# Mutating a minibinder against an AIG2-like domain protein

The target is a gamma-glutamylcyclotransferase AIG2-like domain-containing protein from Actinomycetes.

Target sequence: MPLLFSYGTLQDPAVQRANFGRELDGRRDRLPGYAAELLEVADPDVPPSHHPVVRHTGDDADGVDGTVFDVTEDELAVADRYEIDDHHRILVSLGSGVRAWVYVAA

Starting binder: DKEKIIRLFPKFLKIRGYIKNKVEEYGSIDKDYLKEVIEFADKNIKKIENTKDPELIRIKGNFIETRDFLKKILNQ

Here is the predicted structure of the unmutated complex.
Amino acid sequence: MPLLFSYGTLQDPAVQRANFGRELDGRRDRLPGYAAELLEVADPDVPPSHHPVVRHTGDDADGVDGTVFDVTEDELAVADRYEIDDHHRILVSLGSGVRAWVYVAA
Amino acid sequence: DKEKIIRLFPKFLKIRGYIKNKVEEYGSIDKDYLKEVIEFADKNIKKIENTKDPELIRIKGNFIETRDFLKKILNQ
């Protein structure tokens, strides 16, 4: 099964249920070499807000804490649609040594 | 109308996360903003109140769940 690392709203069981129809089991992990920043939601049809995105910094001291989940390929396609406006998905090595998909700044 | 709600729904889920983070980090959130988000949820629930589409039924359920969660925050 593919692994998905989330540092944002996909960690919320309500978001998981809304997107996947189930709550995911996860475990804590860390994305090294990235730093989090806030990106505005710029859509006039919704109330204003911000959400986190991560960007590669190349600094060994940087890292982003999050949760890694076992997901299906179909669930990855759903997550792609959920993240599409501001992210793209890459496969990376996490602090634990596992390889997981991560949504990073487009 | 269906396409618009499907487009807005992921953004609504991001707003849920934003509110949770503000409450966790600062202990509170702007009550006028919270009321605006609750109103946004109520409007979308109304638009799909009578839907038989399975996808929109699931979306409606999350709008309701999140609105109720936000109402609890408002009343803290």

All structures and binding changes here are computed predictions, not experimental observations.

## K4M and E65Q

K4M with E65Q has a roughly neutral influence on predicted binding. Binder position 4 only grazes target Asp45 as either Lys or Met. Neutral Gln65 loses the salt bridge from Glu65 to target Arg17, which suggests that this pair is dispensable. The starting design remains the parent.

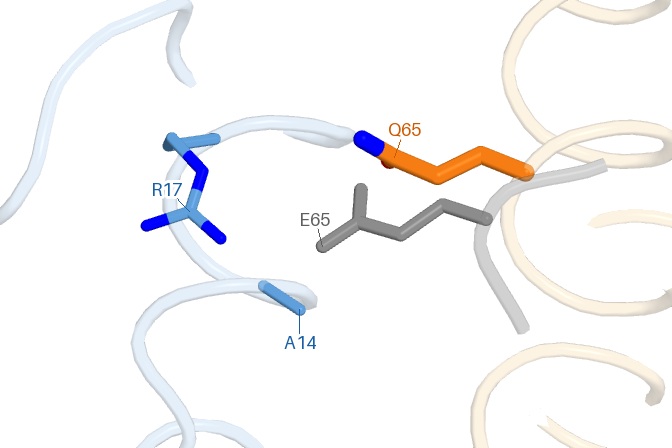
E65Q beside target Ala14 and Arg17, with the old side chain gray, the new one orange and target residues blue. These views use one predicted model apiece and draw its polar contacts as dashes; some don't hold up in repeat predictions, and the text doesn't count them.

## K11Y and K14D

From what the model says, K11Y with K14D likely diminishes binding severely. In the parent, Lys11 pairs with target Asp43 and rests on Val46, while Lys14 pairs with target Glu83 and lies against His51 and Tyr82. The variant cannot be placed reliably. Removing positive charge and adding a carboxylate plausibly suits this acidic surface poorly.

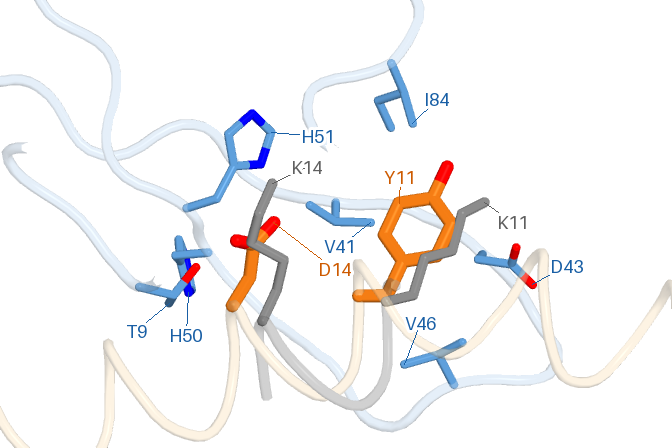
K11Y and K14D with target Asp43, Val46, His50 and His51.

## L8Y and K11F

Variant L8Y/K11F shows a loss in predicted affinity. Tyr8 keeps the contact Leu8 has with target Val46 and adds a hydrogen bond to Asp45. Phe11 spreads over target Val41, Asp43, Val46 and Ile84 but cannot form the lysine's salt bridge. The extra packing may not repay that loss.

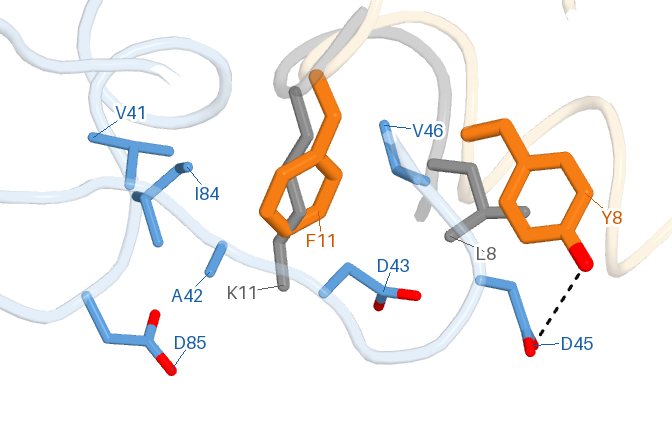
L8Y and K11F with target Val41, Asp43, Asp45, Val46 and Ile84.

## P10S and K14S

With P10S and K14S in place, the target is predicted to be engaged better than by the parent. Pro10 rests on target Tyr82, whereas Ser10 hydrogen-bonds to its backbone. Ser14 gives up the Glu83 salt bridge and hydrogen-bonds to target Ser49.

Binder Ile6 and Phe9 now reach target Tyr82, and binder Glu55 pairs with target Arg81, although binder Arg7 loses its salt bridges. Replacing a proline may also steady the first helix, but neither mutation is tested alone. This variant becomes the parent.

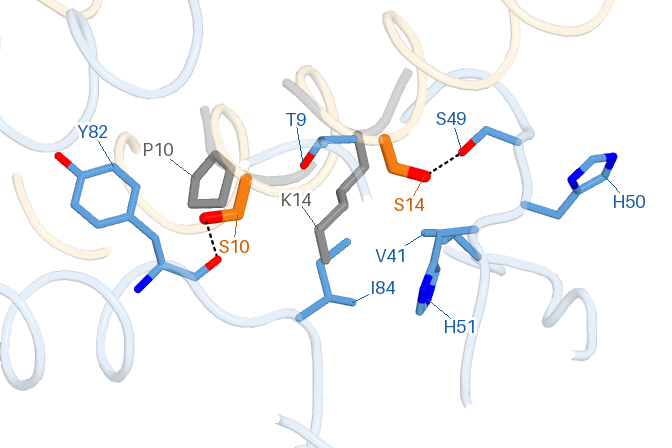
P10S and K14S with target Ser49, His51 and Tyr82.

## I6L and E36Q

The model estimates that I6L with E36Q diminishes binding. Gln36 sits on target Pro47 just as Glu36 does. Leu6 touches target Arg81 instead of Tyr82, which also loses binder Phe9, Glu55 and Ile59 while gaining Leu13. These shifts leave the cause unclear.

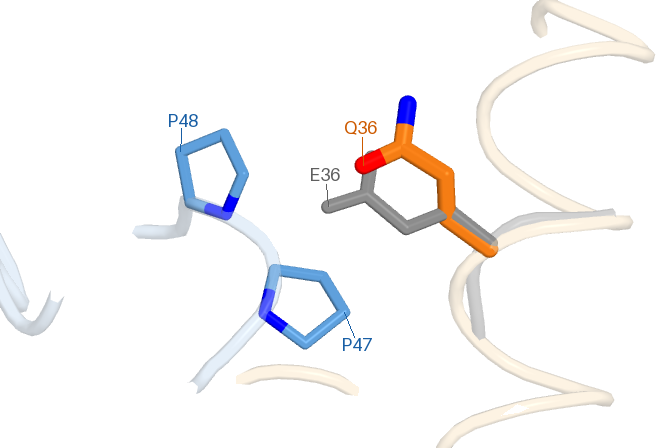
E36Q beside target Pro47 and Pro48.

## R16L and I57K

R16L with I57K disfavors binding in the model. Arg16 forms a salt bridge with target Asp12, whereas Leu16 merely brushes target Ala14. Binder position 57 has no stable contact as either residue. The lost charge pair is the likelier cause, though an effect of Lys57 on the binder's fold is possible.

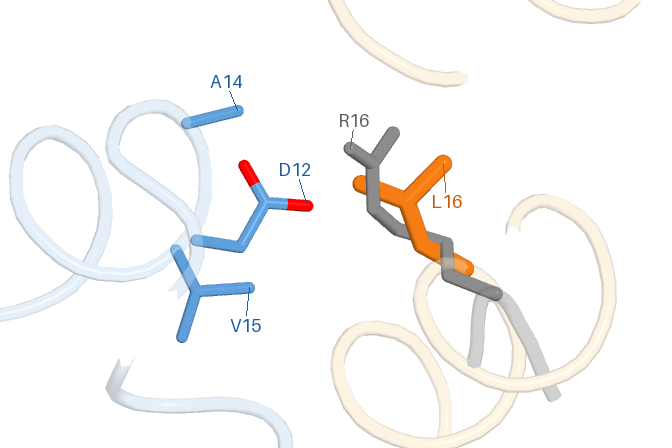
R16L with target Asp12, Ala14 and Val15.

## E3P, K11Y and S14E

According to the model, E3P, K11Y and S14E together likely weaken binding greatly. The binder shifts on the target. Tyr11 trades the salt bridge with target Asp43 for a hydrogen bond to Asp86 and packing on His51. Glu14 lies against target Thr9, without the serine's bond to Ser49. Pro3 skims target Arg81, where Glu3 has no lasting contact. As with K11Y/K14D, a more negative first helix may be mismatched to an acidic site.

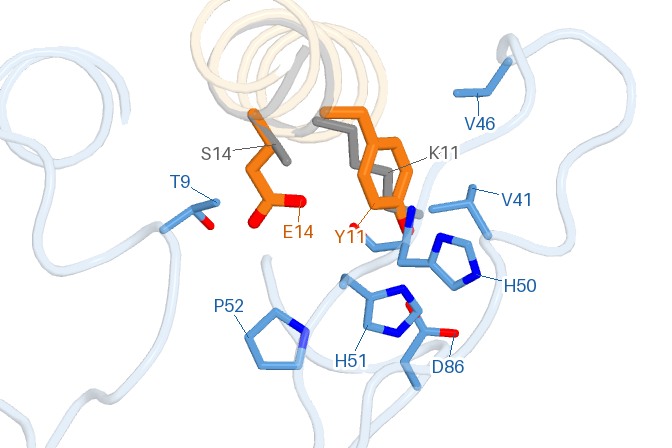
K11Y and S14E with target Thr9, Val46, His51 and Asp86, with the old binder superimposed on the new pose.

## F9L and E36Y

Variant F9L/E36Y comes out with lower predicted affinity. Phe9 touches target Ala18 and Tyr82, but the smaller Leu9 holds neither, and binder Ser10 loses its hydrogen bond. Tyr36 simply keeps the contact with target Pro47. New salt bridges to target Asp45 and Asp85 apparently do not make up for the missing ring.

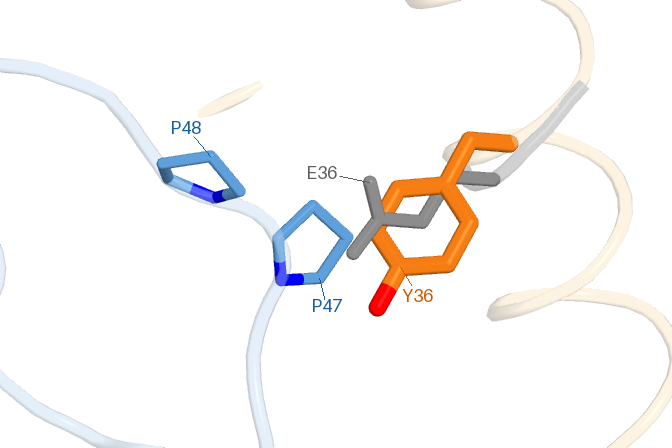
E36Y beside target Pro47 and Pro48.

## S10F, S14H and R58K

With S10F, S14H and R58K, the modelled binder engages the target about as well as the parent does. Phe10 replaces the serine's hydrogen bond with packing on target Arg81 and Tyr82. His14 leaves target Ser49 to touch Tyr82 and bond to its backbone. Lys58 loses the arginine's hydrogen bonds to the backbone of target Ala18 and Asn19. Gains and losses may cancel, and the parent is kept.

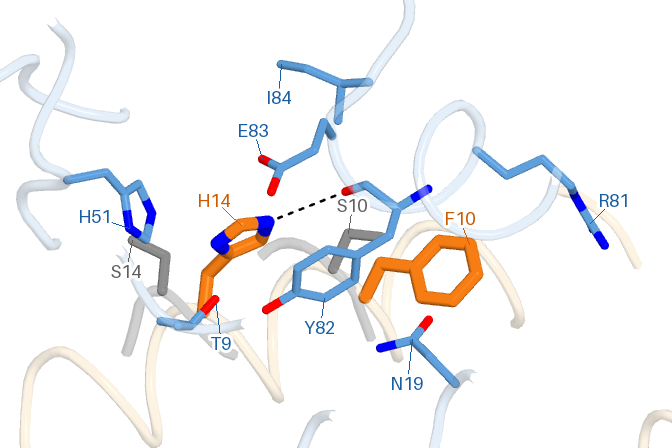
S10F and S14H with target Arg81, Tyr82 and Glu83.

## L13E and K20G

The model estimates that L13E with K20G reduces binding. Glu13 keeps the leucine's contact with target Val15 and adds Thr9, but brings a negative charge close to target Asp12, probably causing repulsion. Binder position 20 has no firm contact before or after, though glycine could weaken the helix.

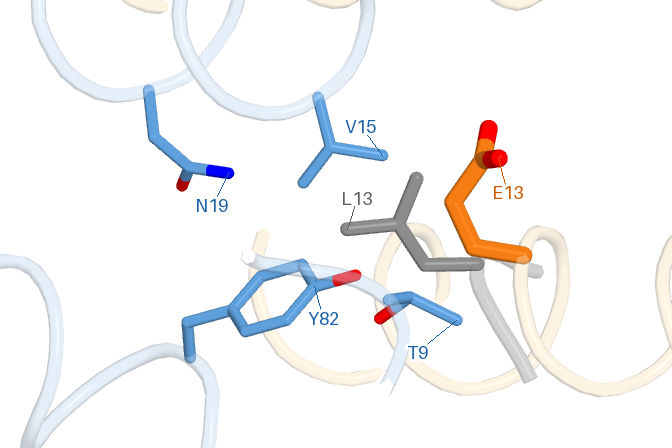
L13E with target Thr9, Val15, Asn19 and Tyr82.

## I6M and L13A

I6M with L13A leaves predicted binding about unchanged, and the parent stays. Met6 contacts target Arg81 rather than Tyr82, and Ala13 touches target Thr9 rather than Val15. Binder Glu55 and Ile59 lose target Tyr82, as they do in I6L/E36Q and L13E/K20G, so that loss alone is unlikely to explain those results. Position 13 seems to tolerate a small side chain better than an acidic one.

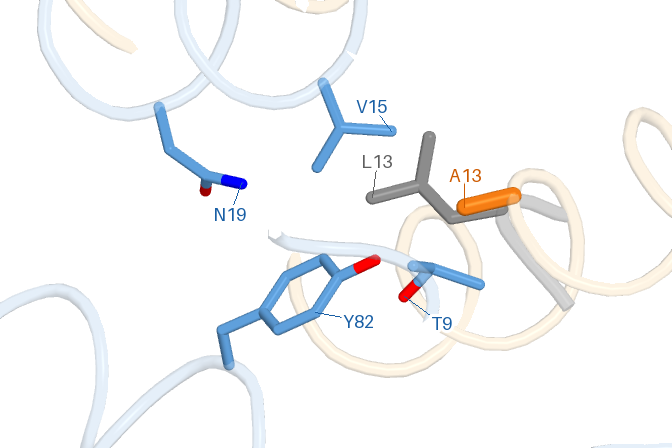
L13A with target Thr9, Val15, Asn19 and Tyr82.

## Y33K and R58K

From what the model says, Y33K with R58K likely causes a large drop in binding. No trustworthy arrangement of the complex emerges. In the parent, Tyr33 lies on target Pro47 and Pro48 and hydrogen-bonds to the Pro48 backbone, while Arg58 holds the backbone of target Ala18 and Asn19. R58K also appears in a neutral variant, so suspicion falls on Y33K: a flexible lysine is a poor substitute for a flat ring against prolines.

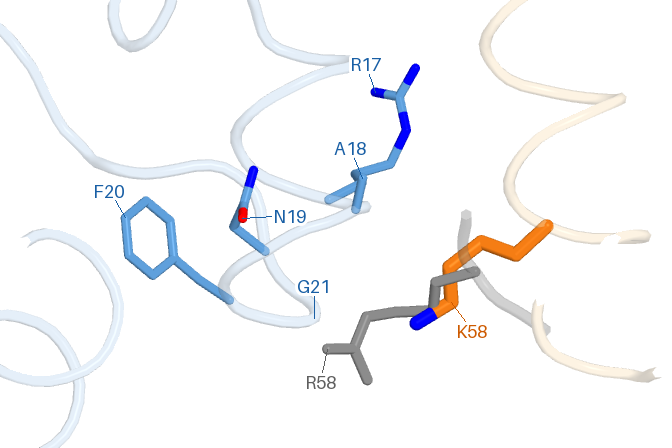
R58K beside target Arg17, Ala18, Asn19 and Gly21.

## I6T, K11I and E36T

Variant I6T/K11I/E36T shows a steep loss in predicted affinity. Its binding mode is too uncertain to read new contacts from. The replaced residues touch target Tyr82 (Ile6), Val41, Asp43 and Val46 (Lys11), and Pro47 (Glu36). Ile11 cannot pair with Asp43, and threonines tend to destabilize helices, so several causes are possible.

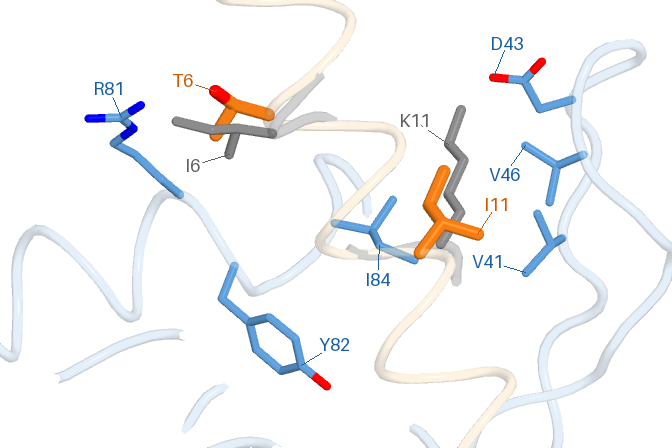
I6T and K11I with target Asp43, Val46, Arg81 and Tyr82.

## S10P, S14R and R16Q

With S10P, S14R and R16Q, the target is expected to be engaged worse than by the parent. Arg14 exchanges the bond to target Ser49 for salt bridges with Glu83 and Asp86, packing on His51 and a bond to the Tyr82 backbone. However, Pro10 rests on target Tyr82 without the serine's hydrogen bond, and Gln16 loses target Asp12. Those changes may outweigh what Arg14 adds.

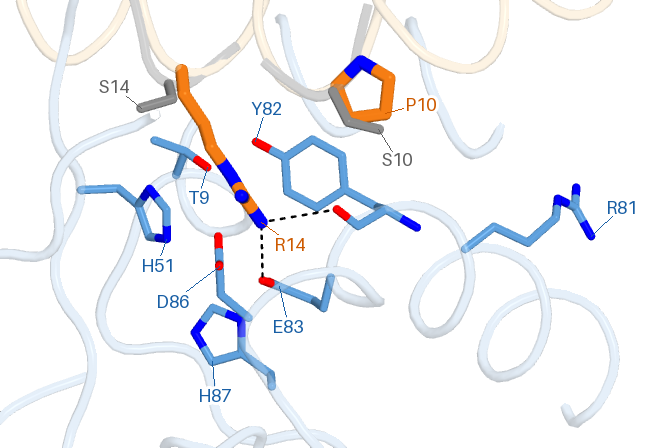
S10P and S14R with target His51, Tyr82, Glu83 and Asp86.

## K22Q, D30S and K35R

The model estimates that K22Q, D30S and K35R together boost binding. None of these binder positions holds the target steadily before or after, so the contacts do not explain the gain. This variant becomes the parent.

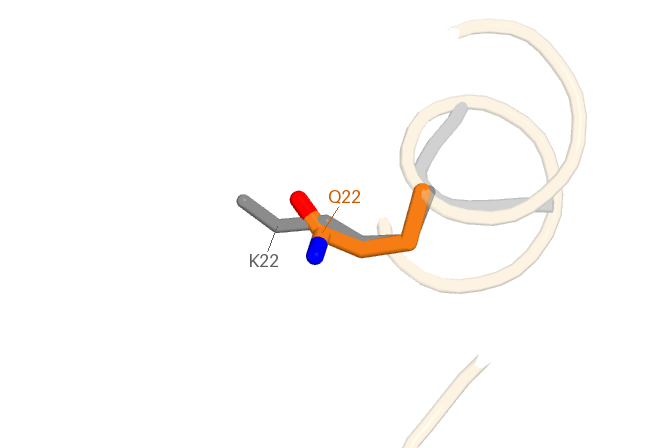
K22Q, with no target residue near enough to be drawn.

## S14K and I59T

S14K with I59T favors binding in the model. Ser14 hydrogen-bonds to target Ser49 and the His50 backbone. Lys14 instead lies along target Tyr82, bonds to its backbone and restores the salt bridge with Glu83. Thr59 loses the isoleucine's contact with Tyr82, as do binder Ile6 and Phe9.

Binder Lys4 and Lys11 gain salt bridges to target Asp45 and Asp85, respectively. Better charge matching is a plausible explanation, though the mutations are not separated. Both are kept.

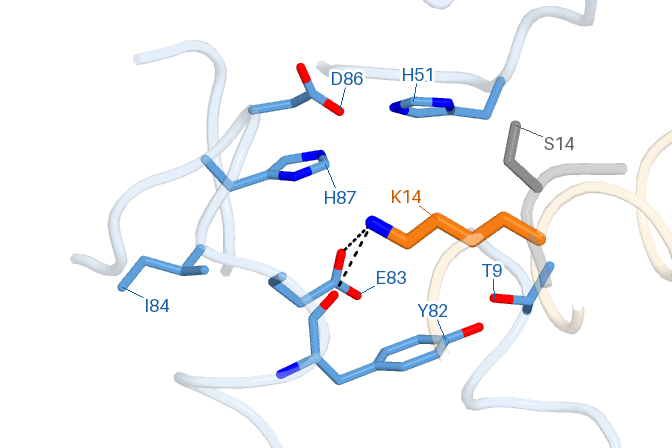
S14K with target His51, Tyr82, Glu83 and Asp86.

## The resulting design

The best design carries P10S, K22Q, D30S, K35R and I59T, with position 14 back at lysine. It is predicted to bind far better than the start, with a confidently modelled interface.

Final sequence: DKEKIIRLFSKFLKIRGYIKNQVEEYGSISKDYLREVIEFADKNIKKIENTKDPELIRTKGNFIETRDFLKKILNQ

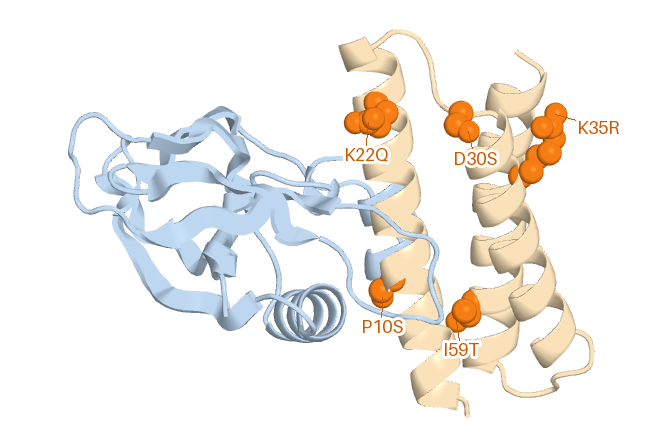
The final complex, with the target pale blue, the binder pale orange and side chains that differ from the start as orange spheres.

## What this target wants from a binder

The predictions favor a positively charged first helix facing the target's acidic residues. Binder Lys11 pairs with target Asp43 and Asp85, Lys14 with Glu83, and Arg16 with Asp12, supported by Lys4, Arg7 and Lys20. Every variant replacing Lys11 or Arg16 fares worse, although always alongside other mutations. Position 14 is more accommodating, with serine and histidine also tolerated.

They also favor keeping the binder's aromatic contacts: Phe9 on target Ala18, and Tyr33 on target Pro47 and Pro48. Binder Ile15, Glu36, Val37 and Phe40 surround Pro47 too, and no variant replacing Glu36 matches its parent. Beside target Tyr82, serine at binder position 10 appears preferable to proline, while position 13 accepts leucine or alanine.

The changes to avoid, as far as these predictions go, are acidic side chains at binder positions 13 and 14, uncharged replacements at 11 and 16, and removal of the rings at 9 and 33.